An antibody Fv against a Hymenobacter CBM-cenC domain-containing protein

An aspartate in a target loop meets a run of light-chain residues at one end of this site, while tyrosines and an arginine meet the heavy chain. The target is a CBM-cenC domain-containing protein from Hymenobacter, possibly a single domain of it. All structures and binding outcomes here come from computation rather than experiment.

Target: MSFFQSARWRQLGRAAAGALLLGACTDRQPELPPLSAGQQPVLSTSFEGLAGWTAADRLASVTQEHARTGRYALKAGRDLEYSLGYSGRLGDLLPQGALRLRLTAWAFTERPTDALLILQVVRPDQNDHSVVYEKLELGRIVTRSGQWTPVSASVELPAEATPDSQLRLYLWYPNALNFIYLDDVALYREDNY

Starting Fv: VH: EVQLQESGPGLVQPSQSLSITCTVSGFSLTTYNIHWVRQSPGKGLEWLGVILYFGPKPYNAAFISRLSISKDNSKSQVFFKMNSLQTNDTAIYFCVRLRTGRDPHTYWGQGTLVTVSA VL: DVLMTQTPLSLPVSLGDQASISCRSSQTVQTVTGINRLEWYLQKPGQSPKLLIYKASDRASGVPDRFSGSGSGTDFTLKISRVEAADLGVYYCFQTYDHPYTFGGGTKLEIK

In silico complex, binder last:
Amino acid sequence: MSFFQSARWRQLGRAAAGALLLGACTDRQPELPPLSAGQQPVLSTSFEGLAGWTAADRLASVTQEHARTGRYALKAGRDLEYSLGYSGRLGDLLPQGALRLRLTAWAFTERPTDALLILQVVRPDQNDHSVVYEKLELGRIVTRSGQWTPVSASVELPAEATPDSQLRLYLWYPNALNFIYLDDVALYREDNY
Amino acid sequence: EVQLQESGPGLVQPSQSLSITCTVSGFSLTTYNIHWVRQSPGKGLEWLGVILYFGPKPYNAAFISRLSISKDNSKSQVFFKMNSLQTNDTAIYFCVRLRTGRDPHTYWGQGTLVTVSA
Amino acid sequence: DVLMTQTPLSLPVSLGDQASISCRSSQTVQTVTGINRLEWYLQKPGQSPKLLIYKASDRASGVPDRFSGSGSGTDFTLKISRVEAADLGVYYCFQTYDHPYTFGGGTKLEIK
Repeated sequence: MSFFQSARWRQLGRAAAGALLLGACTDRQPELPPLSAGQQPVLSTSFEGLAGWTAADRLASVTQEHARTGRYALKAGRDLEYSLGYSGRLGDLLPQGALRLRLTAWAFTERPTDALLILQVVRPDQNDHSVVYEKLELGRIVTRSGQWTPVSASVELPAEATPDSQLRLYLWYPNALNFIYLDDVALYREDNY
Repeated sequence: EVQLQESGPGLVQPSQSLSITCTVSGFSLTTYNIHWVRQSPGKGLEWLGVILYFGPKPYNAAFISRLSISKDNSKSQVFFKMNSLQTNDTAIYFCVRLRTGRDPHTYWGQGTLVTVSA
Repeated sequence: DVLMTQTPLSLPVSLGDQASISCRSSQTVQTVTGINRLEWYLQKPGQSPKLLIYKASDRASGVPDRFSGSGSGTDFTLKISRVEAADLGVYYCFQTYDHPYTFGGGTKLEIK
């Protein structure tokens, strides 16, 4: 399995493909180092407001069908292959820079899912080509249907991810027959300088 | 009647840039992604990258330093540019609407031959 | 990168024969829910590739039922039950699981 080609989001220590059927419990998800107590996110939303989550004409992806906190969550799925996305300038999100970002969120599905959470960093000076394109396979983490499951991952930021680069974050659910829901999304800087 | 058609320079000298325009009809660039693929005797078929309908542009990492893709939705055109060509970049270049989801249809342009020669 | 290995490189046949082409990926191209992101294309001389099979086994629109795809995960097979002259050309497998998307090296189906 090629987790490592796109797997900068993936936690180390995942078993081989045949052993990737983790138990029926989310506590078997690979563990990342704990965040510092009181650490503030560089981005946080429960989708009760949409600051930075742009494209008002994509409001179908903001839903009340399921929410972990508040009234709203983000969805993708059948007839809604991509959600609306976050877009923000790295220099504004990370004024002191960072070597890594930590993503945390909660995900919900009623059936097994091939849905992806995509983080991109693009260079506007190079026609928005991606210098980071990372996908998190939510179905490998969200193994229990009908309940909210915590998800987390770390993404390394290469030197090509300049302060003028744009960070984009969105759901992508190709070939969907059902829906994935995401709520309580946060990003944290993660470095040891 | 979905169609894609590439228009390119034919002959390019080493170290020069390649520009190809893909003109599409029968569908909107606001709803479909456009992929770029080339075919050469030495390396067969190679996927180069994609411009997603809502903006993002994942590229093959082997080409990321010299490739850019852009589009004009109102003109139904996708623009492919590759810098610093060498003789091993000689290939037929295609724009492609790949199938996604439950859609069984993939559409290729006719291809345009680009020869890189002194 | 996912390496796609096709065998054989050349497959000489007589018209009416069965033909079988193998494609092996260096890592799985099957999604969590079991969808194989594997396609088969035929390219005839002077033409662009044409989609035959998607999801490893589903025939594209207009493709005759003498074409069948099978396999999952890393091992895939295209079979042609009765080869016709229109089937001659180069067959490619293609994965759409991970970027970069990658093709097999091709199998030339030709008359002996």

Binder residues are marked HC (heavy chain) or LC (light chain) and numbered sequentially along each; unmarked residues belong to the target. Each variant is built on, and compared with, the best design so far, called the reference.

With HC Y53S and LC Y101H, the binder's predicted hold on the target loosens. HC Tyr53, in CDR-H2, hydrogen-bonds to Arg58 and rests against Tyr82, whereas serine only grazes Tyr82. LC position 101 loses a marginal contact with Trp172.

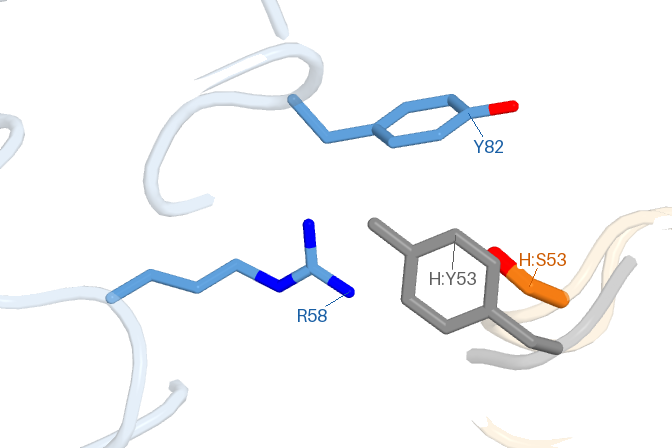
HC Y53S near Arg58 and Tyr82, with the old side chain gray, the new one orange and target residues blue. Throughout, dashed lines are the polar contacts of just the one model drawn; the text follows the consensus of the predictions, so the two can differ.

For HC P58A with LC V32K, the predicted change in binding is a large decrease. HC Pro58 lies against Tyr133, and LC Val32, in CDR-L1, against Gly139 and Arg140. Lysine might be repelled by that arginine, but the variant cannot be placed reliably, so the cause is uncertain.

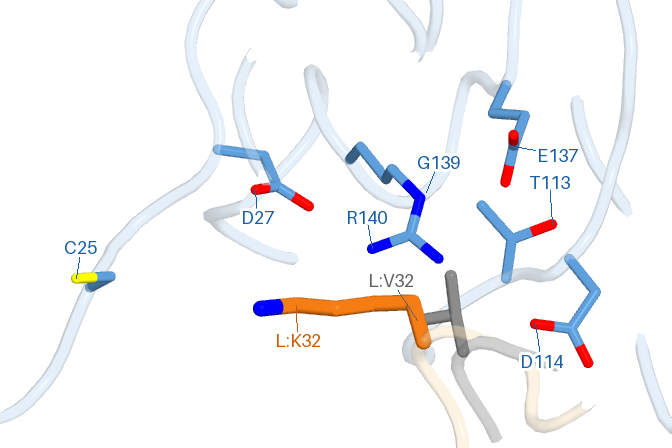
LC V32K with Asp114, Glu137, Gly139 and Arg140.

The variant combining HC Y53S and LC I35S behaves as a weaker binder in the prediction. Here the serine at HC 53 keeps the bond to Arg58 but gives up Tyr82, while LC 35 remains at the fringe of Asp114. Hydrogen bonding alone probably cannot replace the ring.

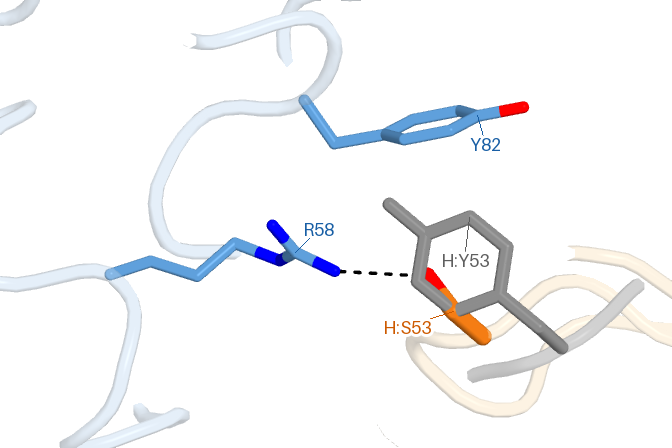
HC Y53S beside Arg58 and Tyr82.

Consider HC G101N with LC R37E, which is predicted to improve binding greatly. HC Gly101, in CDR-H3, offers only a backbone bond to Asn175. Asparagine, whose amide both donates and accepts hydrogen bonds, reaches the backbones of Gly77, Tyr173, Asn175 and Ala176, and its own backbone bonds to Glu81. LC Glu37 bonds to Asn175, which the arginine merely brushes. Either mutation may contribute, and both enter the new reference.

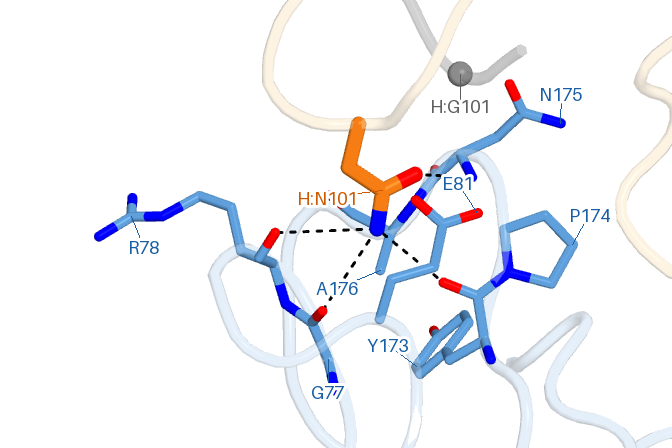
HC G101N among Gly77, Glu81, Tyr173, Asn175 and Ala176.

The binder bearing HC Y53Q and LC D98W is predicted to fall far short of the reference. Glutamine makes no lasting contact where tyrosine packs against Arg58 and Tyr82. In CDR-L3, tryptophan forfeits the salt bridge from LC Asp98 to Lys135. HC Asn101 also loses Gly77 and Glu81.

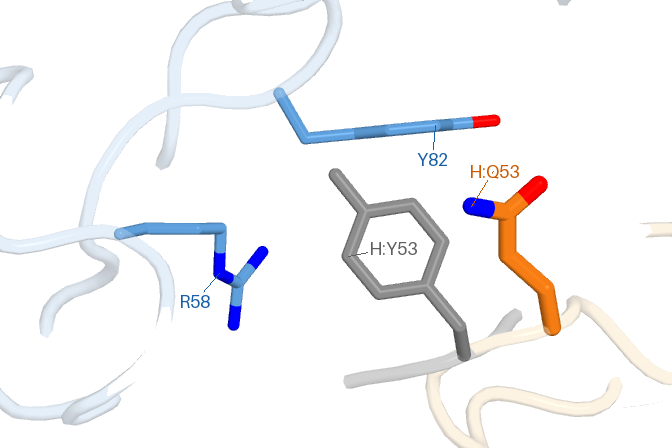
HC Y53Q with Arg58 and Tyr82.

With LC V32N and LC T33G, the modelled hold loosens sharply, and no dependable arrangement emerges. In the reference, both backbones bond to Asp114, and LC Thr33 adds a side-chain bond while fitting against Pro112 and Thr113. Removing that hydroxyl and the neighbouring nonpolar valine plausibly unseats the loop.

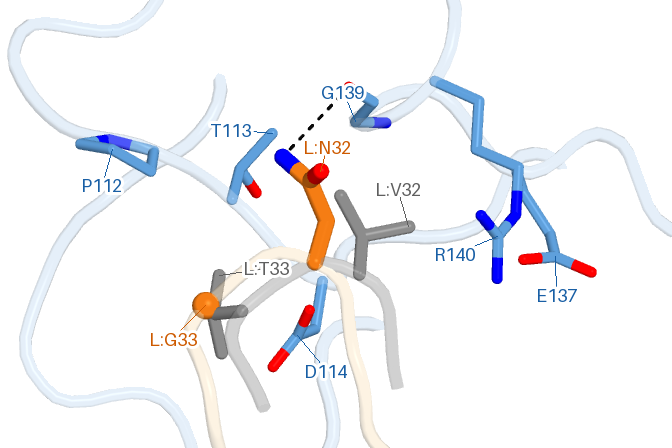
LC V32N and LC T33G near Pro112, Thr113, Asp114 and Arg140.

For HC Y53L with HC Y59R, computed binding drops steeply. Leucine retains Arg58 but not Tyr82, and arginine keeps the bond from HC 59 to the Asn127 backbone but loses the packing on His129. The binder shifts, and HC Phe54 leaves Tyr82 and Tyr170, suggesting that these rings help seat CDR-H2.

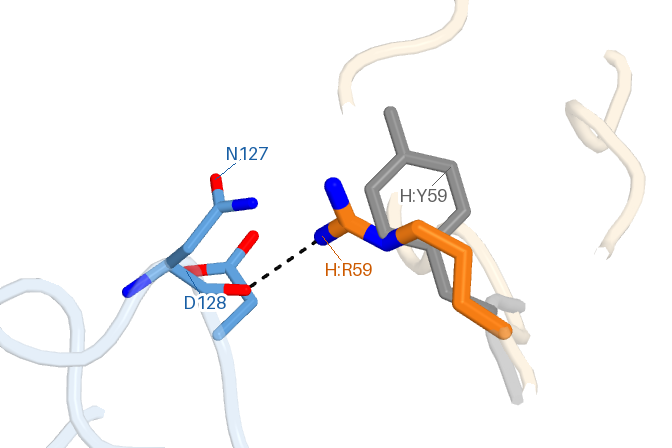
HC Y59R near Asn127 and Asp128, with the old binder laid onto the new pose.

The variant with HC P56Y and LC I35T behaves, in the model, much like the reference. Tyrosine preserves the proline's contact with Tyr170 and adds Arg168, while threonine only skims Asn175, against which isoleucine packs. A gain and a loss may cancel, or both may be minor. Neither mutation is kept.

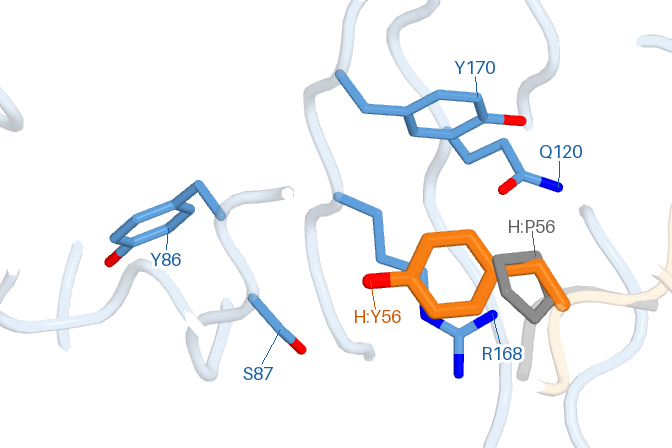
HC P56Y with Gln120, Arg168 and Tyr170.

Consider HC L52V with HC F54Y, which is expected to worsen binding greatly. Both original residues pack against Tyr82 and Tyr170, and both replacements lose Tyr170. The new tyrosine gains Arg58 and a bond to the Ser83 backbone, but the binder moves and HC Tyr53 leaves Tyr82. The added bond apparently cannot offset the lost packing.

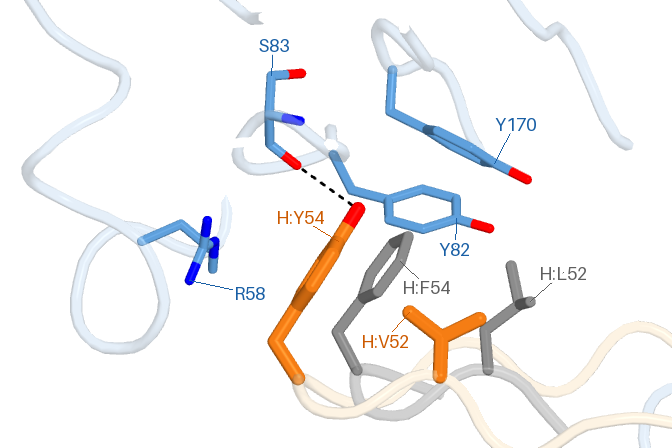
HC F54Y and HC L52V among Arg58, Tyr82, Ser83 and Tyr170.

The binder bearing HC P56T and LC Y97H underperforms the reference in the prediction. Threonine loses the proline's contact with Tyr170. The shorter histidine keeps the backbone bond from LC 97 to Lys135 but not the tyrosine's bond to Glu137. HC Pro58 also parts from Tyr133.

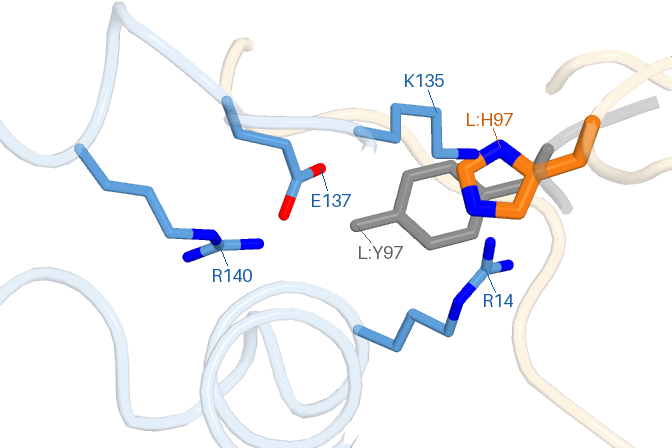
LC Y97H beside Lys135, Glu137 and Arg140.

With LC T31K and LC T33W, the predicted hold is far looser. Both threonines hydrogen-bond to Asp114, a role well suited to small hydroxyl side chains. Lysine offers a complementary charge, but it and tryptophan may be too large here; without a credible model of the complex, this remains conjecture.

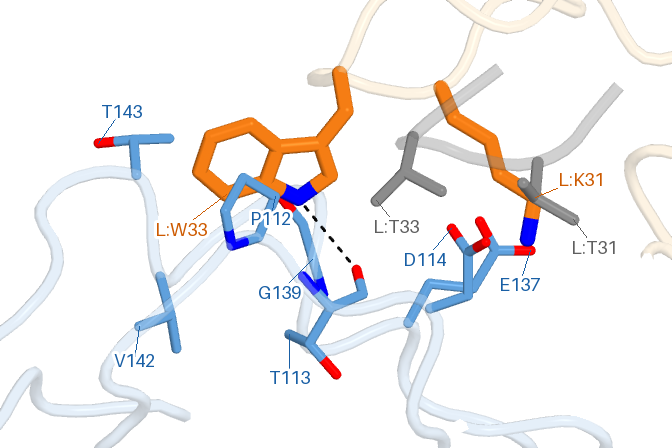
LC T33W and LC T31K around Pro112, Thr113 and Asp114.

For HC N101D with LC H99V, the computed result is a large decrease in binding. Aspartate resembles asparagine in shape, but its side chain cannot donate hydrogen bonds and brings negative charge close to Glu81. Of the backbone partners, only Asn175 remains. Valine scarcely reaches Tyr133, against which LC His99 packs.

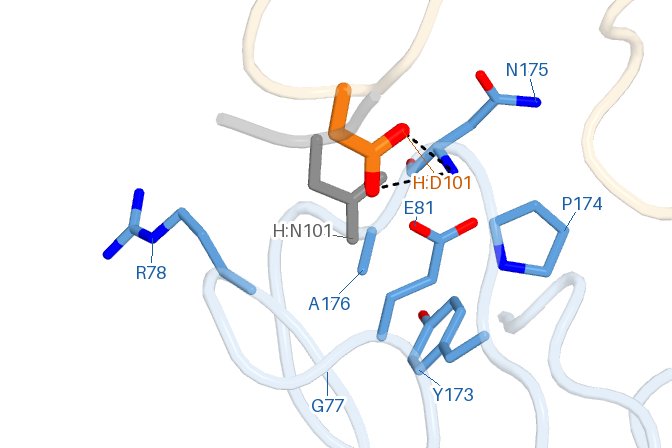
HC N101D with Gly77, Glu81, Tyr173 and Asn175.

The variant carrying HC N101S and LC E37L behaves as a poorer binder in the model. Serine touches Asn175 but makes none of the asparagine's hydrogen bonds, and leucine cannot reproduce the glutamate's bond to Asn175. A loss despite the absence of charge repulsion suggests that the polar network itself matters.

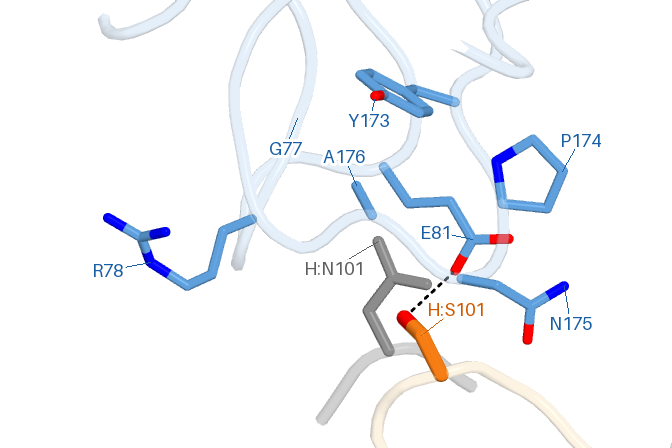
HC N101S near Glu81, Pro174 and Asn175.

Consider HC K57R with HC N101D, which is predicted to worsen binding. Arginine keeps the lysine's packing on Asp128 and adds a bond to Asn127. Aspartate again lies near Glu81, retaining bonds to Asn175 and Ala176 but losing Gly77 and Tyr173, and the binder shifts. The aspartate is the likelier cause, though it is never tested alone.

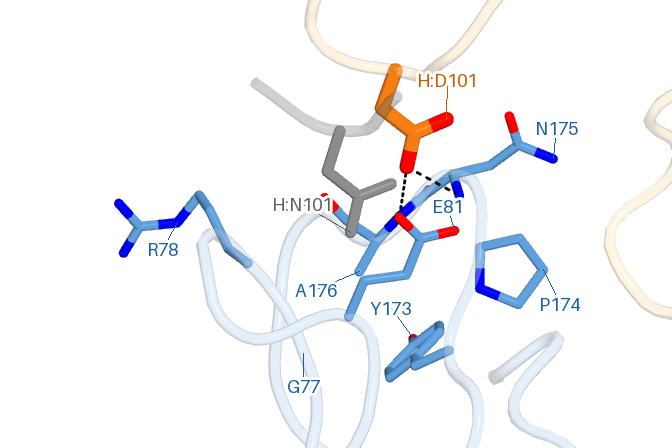
HC N101D among Gly77, Glu81, Asn175 and Ala176.

The binder bearing HC L52E and HC P58L is predicted to outperform the reference. Glutamate trades the leucine's packing on Tyr82 and Tyr170 for hydrogen bonds to Gln120 and Tyr170, so it engages Tyr170 where valine does not. HC Leu58 keeps the proline's contact with Tyr133, and HC Pro56 moves from Tyr170 to Gln120 and Val122. The two contributions cannot be separated, and both mutations are kept.

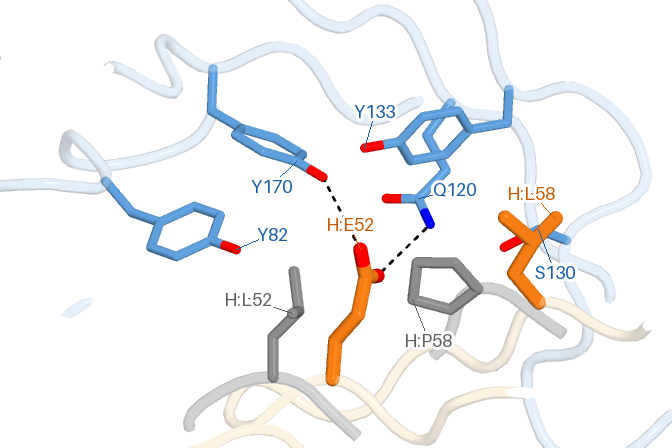
HC L52E and HC P58L with Tyr82, Gln120, Tyr133 and Tyr170.

This design is the best overall. It carries HC L52E, HC P58L, HC G101N and LC R37E, has a confidently modelled interface, and is predicted to bind far better than the starting Fv.

Final Fv: VH: EVQLQESGPGLVQPSQSLSITCTVSGFSLTTYNIHWVRQSPGKGLEWLGVIEYFGPKLYNAAFISRLSISKDNSKSQVFFKMNSLQTNDTAIYFCVRLRTNRDPHTYWGQGTLVTVSA VL: DVLMTQTPLSLPVSLGDQASISCRSSQTVQTVTGINELEWYLQKPGQSPKLLIYKASDRASGVPDRFSGSGSGTDFTLKISRVEAADLGVYYCFQTYDHPYTFGGGTKLEIK

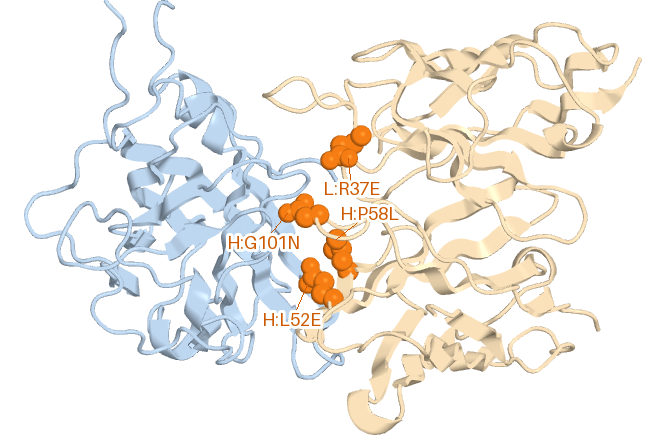
The whole final complex, with the target pale blue, the binder pale orange and side chains that differ from the start as orange spheres.

Because the mutations come in pairs, preferences at single positions are inferences. The predictions favor a neutral amide at HC 101 to bond with the loop backbones around Gly77 and Asn175, supported by glutamate at LC 37. In CDR-H2 they favor tyrosine at HC 53 for Arg58 and Tyr82, phenylalanine at HC 54 for Tyr82 and Tyr170, and tyrosine at HC 59 for His129. Glutamate at HC 52 suits Gln120 and Tyr170, alongside leucine at HC 58 against Tyr133.

On the light chain, they favor threonines at LC 31 and LC 33 for Asp114, with valine between them. CDR-L3 does best with tyrosine at LC 97 for Glu137, aspartate at LC 98 for Lys135 and histidine at LC 99 for Tyr133. The predictions argue against negative charge beside Glu81, bulky or side-chain-free replacements around Asp114, and giving up the aromatic rings of CDR-H2, even when a hydrogen bond survives.